A nanobody against a Microviridae nonstructural protein

The target was a nonstructural protein from Microviridae sp., possibly a single domain of it. Its site combined a helical surface, bearing both charged and nonpolar side chains, with a largely looped stretch near the N-terminus.

Target sequence: MGVHAPSSSIKGHNMTNQMYSIYDEIIQTYNLPFTAINDADAMRMFYNASLNEDTTLHKSPTDFTLYYVAEYNSDTGSYNNITPPKQIIKLTSLNQQNQINE

Starting nanobody: QVQLQESGGGLVQAGGSLRLSCAVSGSTVSDYDVGWYRQAPGKQREFVASIISDGLILYRDSVKGRFTISRDNAKNTVYLQMNSLKPEDTAVYYCNAVLWEDPELKLYTNYWGQGTQVTVSS

Predicted structure:
């Protein structure tokens, strides 16, 4: 469950965290998952990781897709799977979006 | 106190356009990651578009090329220009602003607007 739509002043310090994974299309494997507070945060992390020239994300961007794989429940300390994993964005699509940064 | 005021929603025919505004008061818009989320009845809220404080722009794939997010620092406002609207774009659109207090520890302050209804008739 994502962040609910509250009134205009509610702070989000106690939100349910979401778990994402970068899927490698070539070896057909999900990488170790990571948490983010929402899709925008996960996409930012994915994009920033791809700027590292020493990674396969940078060298072979067509091979990678970001997925939403689980939701963390702060009441229980457990994750609930998203079945099937939800495709968020292909790395190439994300790279195309960021041609102007002003 | 930081507040977000959405405006610009309404009823529009498929193929039409709307421009949503998220006016920020009580703080400087460029310090925040500001974006739009939408929620249709019976569905979970989903990401639409965001402009990160450093200028990085992010879109959901299904709106890329049809929607444009922008930030006007002089008016302290973020806009979502929505073109070529489709019935599946029908939802309540919420503005979200995130200020990172400690990104390494995932500590942040998060603000939401009240939402503005967008209805696209077929």
């Amino acid at each position: 469950m994502g962040v609910h739509a509250p009134s205009s002043s509610i702070k989000g310090h106690n939100m349910t965290n979401q778990m994402y994974s970068i899927y490698d299309e070539i070896i057909q494997t999900y990488n170790l998952p990571f948490t983010a507070i929402n899709d925008a945060d996960a996409m930012r992390m994915f994009y920033n990781a791809s700027l590292n020239e020493d990674t396969t994300l940078h060298k072979s961007p067509t091979d990678f897709t970001l997925y939403y794989v689980a939701e963390y429940n702060s009441d229980t300390g457990s994750y609930n799977n998203i079945t099937p994993p939800k495709q968020i964005i292909k790395l190439t699509s994300l790279n195309q979006q960021n041609q102007i940064n002003e | 106190q930081v507040q977000l005021q959405e405006s610009g929603g309404g009823l529009v025919q498929a193929g039409g356009s709307l421009r949503l505004s998220c006016a920020v008061s009580g703080s400087t818009v460029s310090d925040y990651d500001v974006g739009w989320y939408r929620q249709a009845p019976g569905k979970q809220r989903e990401f639409v578009a965001s402009i990160i404080s450093d200028g990085l722009i992010l879109y959901r794939d299904s709106v890329k090329g049809r929607f444009t997010i922008s930030r006007d620092n002089a008016k302290n406002t973020v806009y979502l220009q929505m073109n070529s609207l489709k019935p599946e774009d029908t939802a309540v659109y919420y503005c979200n602003a995130v200020l990172w207090e400690d990104p390494e520890l995932k500590l942040y302050t998060n603000y939401w607007g009240q939402g503005t209804q967008v209805t696209v008739s077929s």

Nothing was measured in a laboratory; structures and outcomes alike were computed. Numbering runs sequentially along each chain rather than by an antibody scheme. Every replacement was made in the binder's best design so far, called the parent.

The first variant combined T109→E and N110→Q in CDR3, where T109 lay against target K11 and N110 grazed target I10 and M15. In terms of binding, the pair presumably made the nanobody superior, and it became the parent. E109 formed a salt bridge with target K11, Q110 remained peripheral, and binder W112 gained a backbone hydrogen bond to target S8. Charge pairing may have helped, though neither replacement was tested alone.

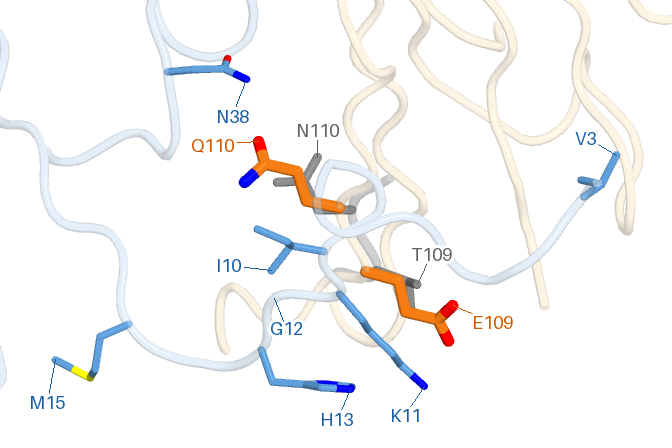
T109→E and N110→Q near target I10 and K11, with old side chains gray, new ones orange and target residues blue. The close-ups each come from a single predicted structure, whose polar contacts are dashed; the description keeps to bonds found in a majority of the models.

W100→Y and Y108→L altered CDR3 aromatics that both rested on target I37, with W100 also meeting target D41 and Y108 target G12. The model suggested far lower affinity, and the parent stayed. No reliable pose emerged; shrinking both side chains may have uncovered the nonpolar I37.

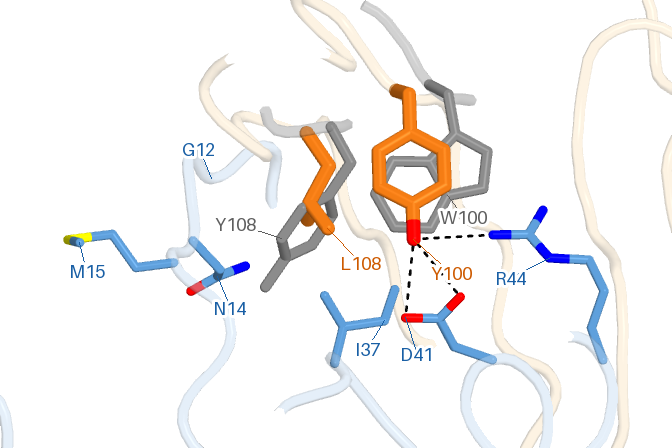
W100→Y and Y108→L beside target G12, I37 and D41.

Y108→L recurred with S50→R and Y59→L in CDR2. S50 skimmed target A40, while Y59 lay on target Q97 and hydrogen-bonded to it through the backbone. This variant was predicted to be a much weaker binder and was dropped. Its placement was uncertain, leaving the cause unresolved, although arginine may have been too bulky beside A40.

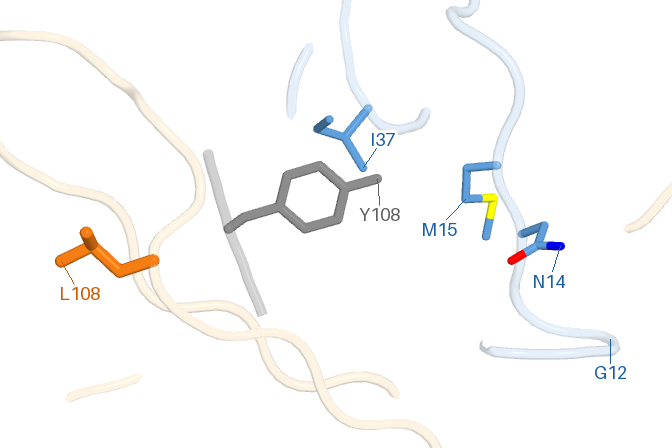
Y108→L near target G12, N14 and I37.

I57→M changed a CDR2 residue whose backbone hydrogen-bonded to target N98. The predicted result was essentially unaffected binding, so the parent remained. The bond survived, as expected of a contact that needs no particular side chain, though binder K64 lost one to target S93.

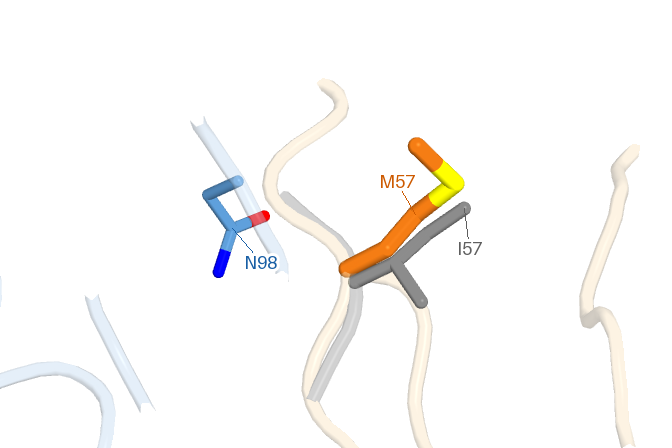
I57→M beside target N98.

Q110→M replaced a glutamine that only brushed target I10, K11 and N38. It presumably made a binder superior to the parent and was kept. M110 formed a backbone-to-backbone hydrogen bond with target I10, while binder E109 lost its salt bridge. A flexible, nonpolar side chain perhaps let the chains settle together, and the salt bridge appeared dispensable.

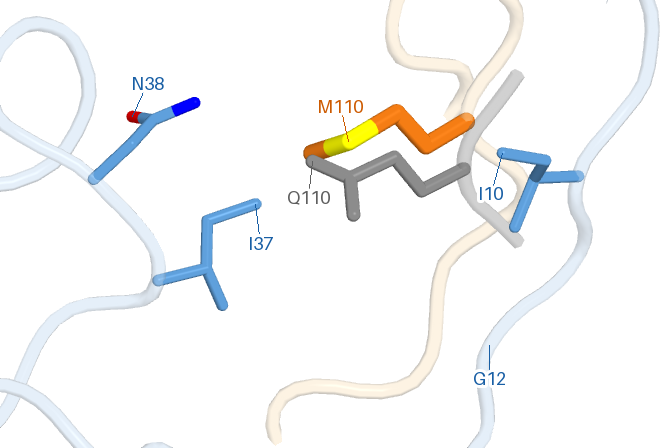
Q110→M near target I10, I37 and N38.

L56→F, at a CDR2 position touching target R44, Y47 and N98, came with M110→R, at the backbone link to target I10. Modelled affinity fell far below the parent's, and both were discarded. The complex could not be placed with confidence. A charge near target I10 and I37 was a plausible, unproven liability.

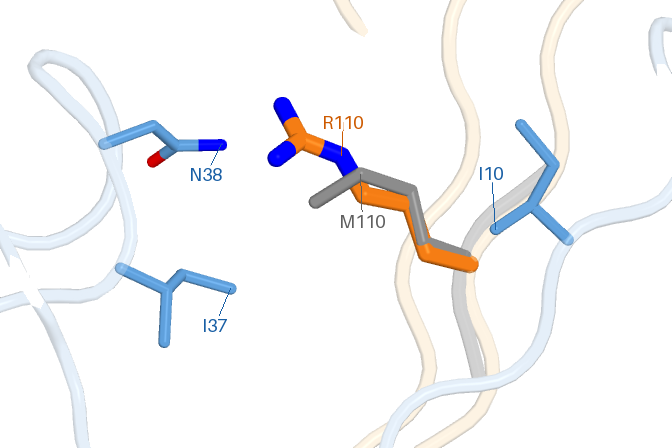
M110→R, overlaid on the parent's pose, near target I10, I37 and N38.

S50→W, L107→I and Y108→K came next. S50 bordered target A40, L107 leaned on target H13, and Y108 covered target G12 and I37, with a backbone bond to G12. The variant was computed to be a much weaker binder and was set aside. Without a dependable pose, crowding at A40 and charge beside I37 were only possible explanations.

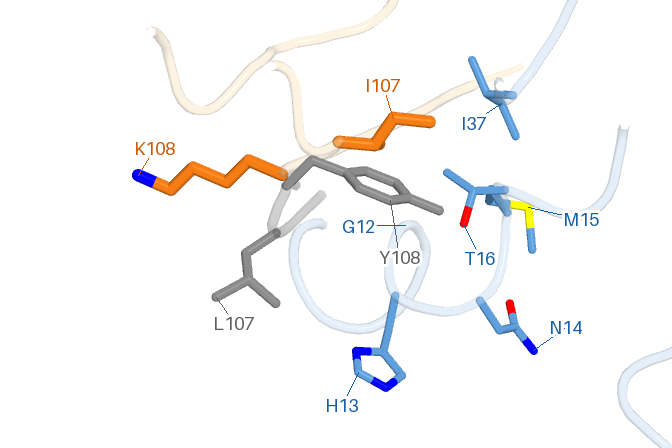
L107→I and Y108→K near target G12, H13 and I37.

Y59→Q removed the ring lying on target Q97. Poorer binding was predicted, and tyrosine stayed. Glutamine preserved both the backbone bond and the packing, but binder K64 lost contact with Q97, and binder K106 gained contact with target I37. The ring may have helped organize its neighbors.

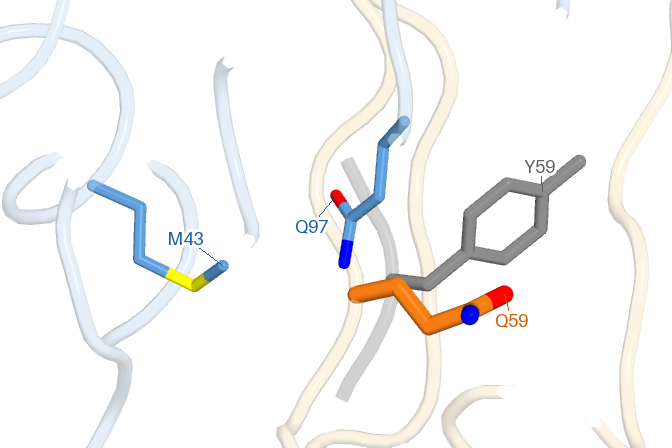
Y59→Q near target M43 and Q97.

L56→M and M110→Y revisited the contacts with target R44, Y47 and N98 and the backbone link to target I10. Together they presumably left binding inferior to the parent's and were not retained. M56 kept leucine's partners, and binder D33 paired with R44. Y110 lay against I10 without the backbone bond, and binder Y108 lost its bond to target G12, suggesting that the ring disturbed the pairing of the chains.

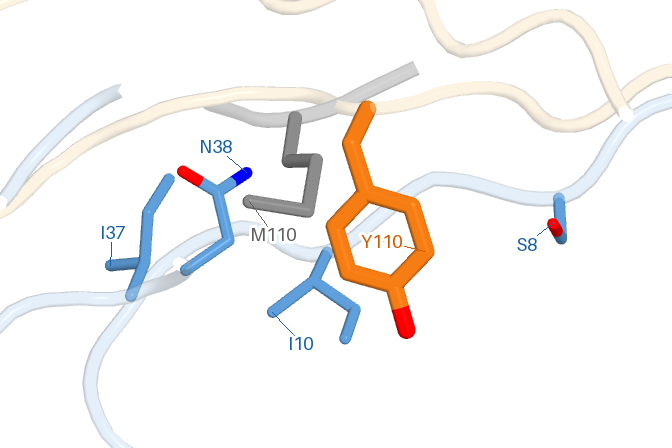
M110→Y near target S8, I10 and I37.

I52→F, L56→F and K106→R all surrounded target R44. I52 and L56 touched it, while K106, salt-bridged to target D41, held a like charge nearby. The model suggested higher affinity, and all three entered the parent. F52 also reached target A40, F56 kept leucine's partners, and R106 retained the bridge without the close repulsion. Binder D54 gained a salt bridge to R44, although hydrogen bonds to target Q96 and N98 disappeared. Aromatic rings and a carboxylate complement arginine, which may explain the joint gain.

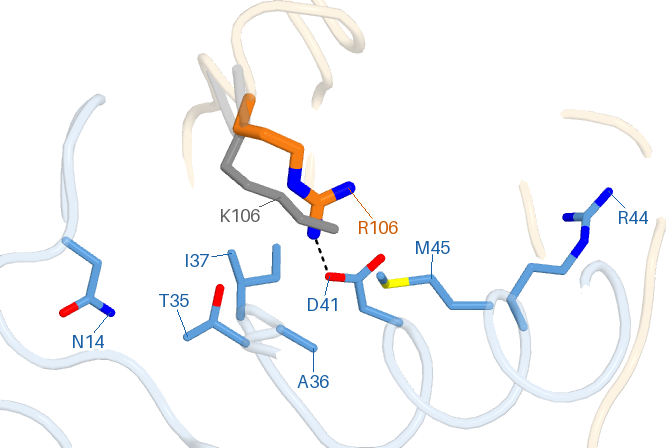
K106→R near target D41, R44 and M45.

F56→L removed the ring from target R44, Y47 and N98, while E109→S changed a residue now barely reaching target K11 and G12. The variant was predicted to be a weaker binder, so the parent stood. L56 held only Y47 and S109 stayed marginal. Reduced packing may have outweighed a new bridge from binder D33 to R44.

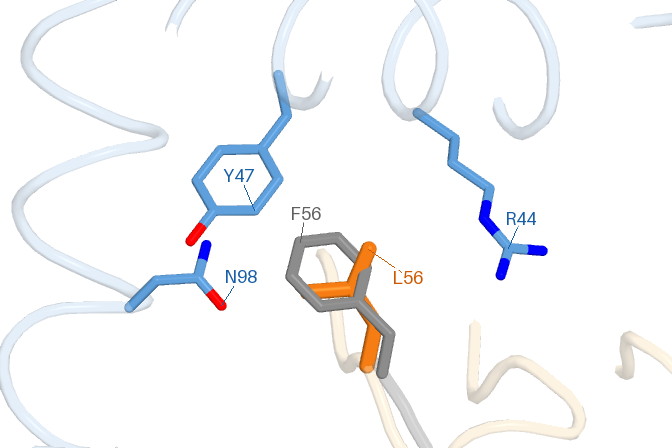
F56→L beside target R44, Y47 and N98.

F56→L was then joined by E109→T and by L107→R, at a position by now without a steady partner. Predicted binding was about the same, and the parent was retained. L56 touched target R44 and Y47, T109 rested on target K11, and R107 grazed target G12, H13 and N14. Binder D33 replaced D54 as the partner of R44. These contacts may have offset the missing ring.

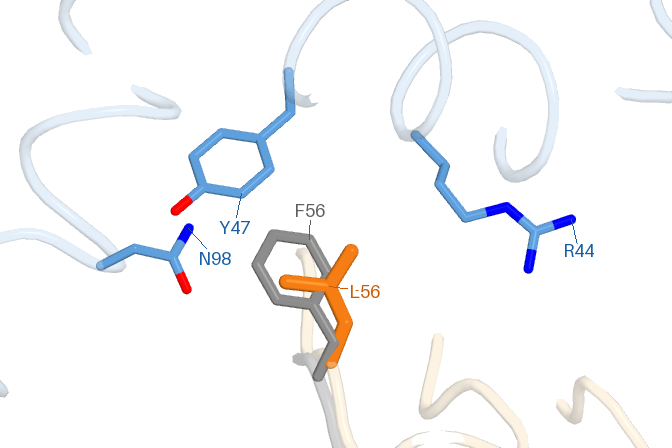
F56→L with target R44, Y47 and N98.

Another variant joined F56→L to F52→K, over target A40 and R44, and Y111→F, which altered a CDR3 residue lacking steady contact. It was presumably a far inferior binder and was rejected. K52 hydrogen-bonded to the backbone of A40, F111 remained unengaged, and binder N96 lost its bond to target N38. Placing a positive charge against R44 while removing both neighboring rings was a likely cost.

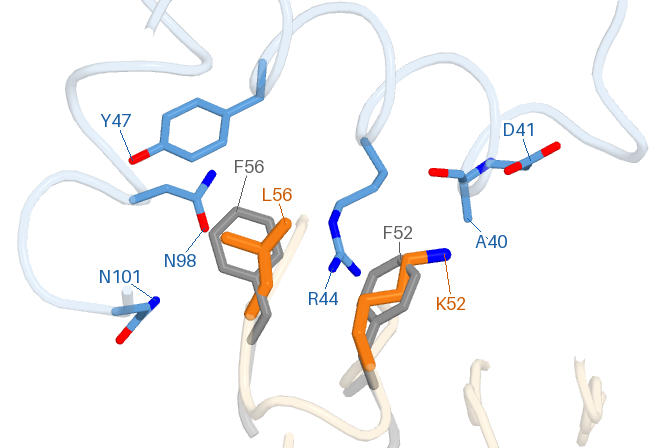
F52→K and F56→L around target A40, R44 and Y47.

I57→E, M110→V and Y111→G followed. I57 skirted target Q97, M110 now packed against target I37, and Y111 had no stable partner. The model suggested much lower affinity, and none was adopted. The pose shifted, V110 only grazed target I10, and binder Y108 lost its hold on target N14. Valine's shorter reach and glycine's flexibility may both have unsettled CDR3.

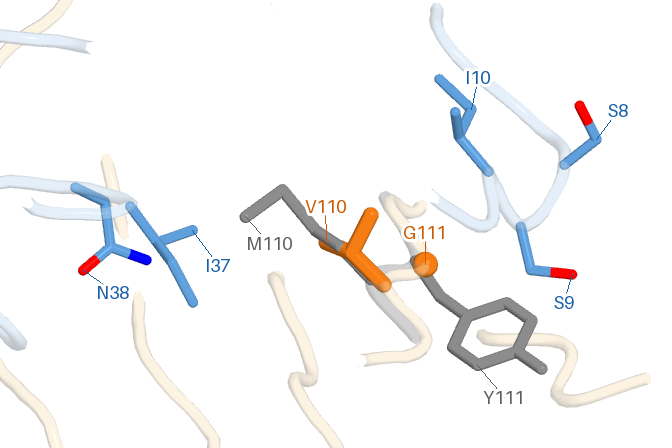
M110→V and Y111→G near target I10, I37 and N38.

S50→M alone enlarged the small residue bordering target A40. It was predicted to give a weaker binder, and serine stayed. Methionine packed on A40, but hydrogen bonds from binder N96 to target N38 and binder Y108 to target N14 vanished. As the arginine and tryptophan variants had hinted, there seemed to be little room here.

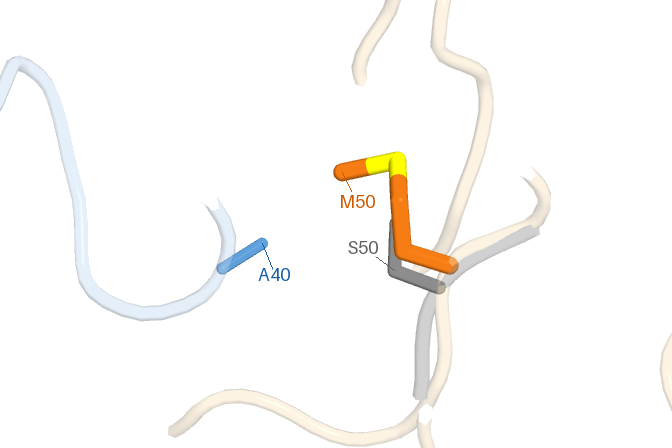
S50→M beside target A40.

L58→I, L107→R and Y108→A were made together. L58 in CDR2 contacted target M43 and R44, L107 had no steady partner, and Y108 engaged target N14 and I37. The prediction was improved binding, and this became the parent. I58 lay against target M43 and L94, R107 and A108 made only glancing contacts, and binder R106 gained packing on target M45. The tyrosine was thus not indispensable; its removal may have let CDR3 resettle, though no single replacement could be credited.

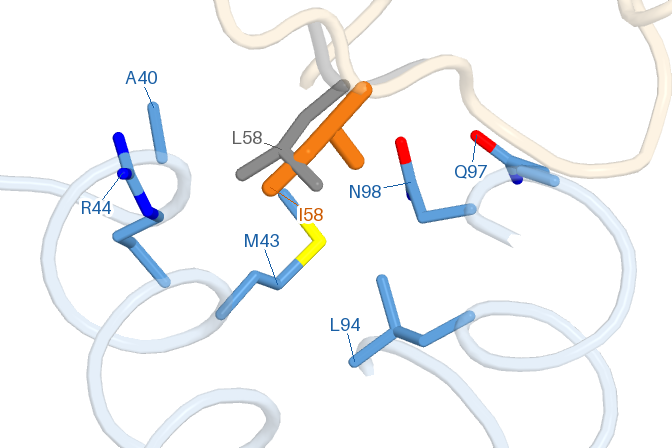
L58→I near target M43, R44 and L94.

D54→V and R106→Y replaced the residues salt-bridged to target R44 and D41, respectively. They presumably made binding far inferior to the parent's and were abandoned. No trustworthy pose remained, probably because neither neutral side chain could supply the lost charge pairing.

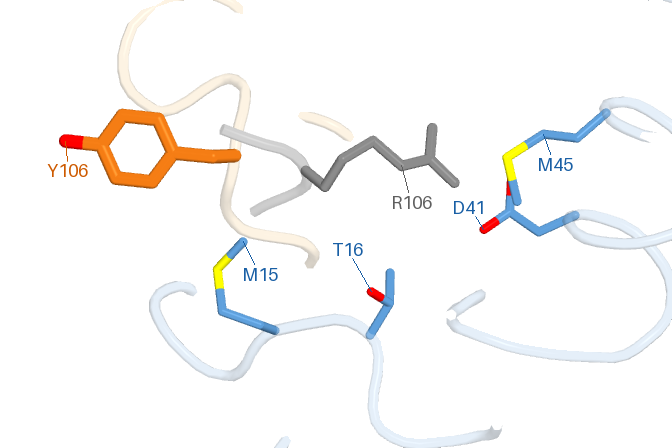
R106→Y, overlaid on the parent's pose, near target D41 and M45.

F56→Y, Y59→H and R107→K were conservative changes at residues meeting target R44, Y47 and N98, target Q97, and the target H13 loop, respectively. The model suggested lower affinity, and the parent stood. Y56 hydrogen-bonded to N98 but left Y47, H59 kept the backbone bond, and K107 made no steady contact. Binder K64 and R106 lost packing on target Q97 and M45, so several small losses may have accumulated.

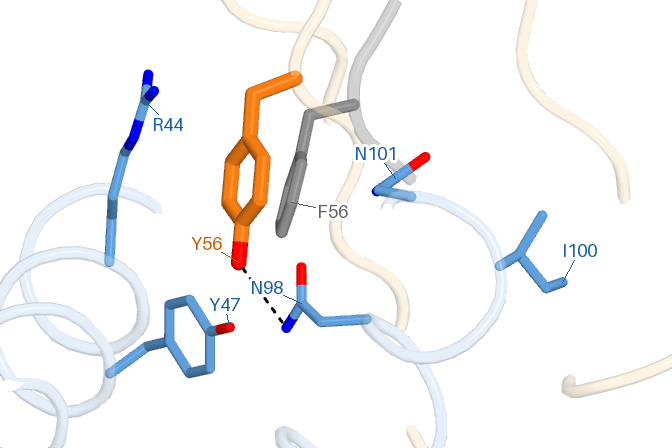
F56→Y near target R44, Y47 and N98.

The best design overall was the parent produced by L58→I, L107→R and Y108→A, which also carried F52, F56, R106, E109 and M110. It was predicted to bind far better than the starting nanobody, with a confidently modelled interface.

Final sequence: QVQLQESGGGLVQAGGSLRLSCAVSGSTVSDYDVGWYRQAPGKQREFVASIFSDGFIIYRDSVKGRFTISRDNAKNTVYLQMNSLKPEDTAVYYCNAVLWEDPELRRAEMYWGQGTQVTVSS

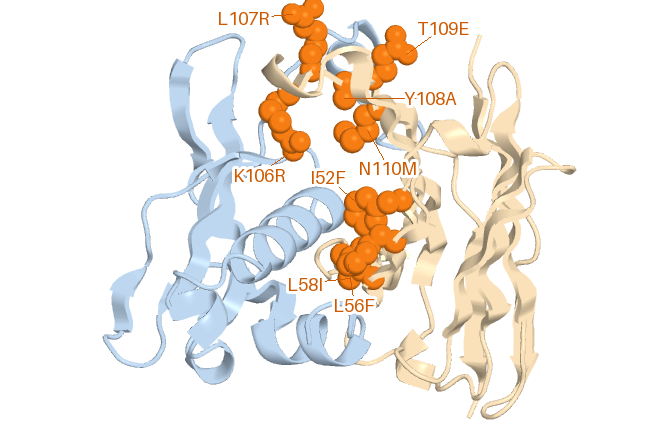
The whole final complex, with the target pale blue, the binder pale orange and side chains differing from the start as orange spheres.

The predictions favored a binder built around the target's I37 to Y47 stretch. Target R44 was best served by binder F52 and F56 with acidic D54, and target D41 by a positive side chain at binder position 106. Binder V98, W100 and M110 gave nonpolar cover to target I37, while F47 and I58 did so for target M43. Binder Y37 and N96 supplied hydrogen bonds, Y59 bonded to target Q97 through its backbone, and a small residue suited position 50. The predictions disfavored bulk at 50 and replacement of Y59 and, on evidence from combined replacements, positive charge at 52 or 110, a ring or short branched side chain at 110, and loss of both salt bridges to target D41 and R44.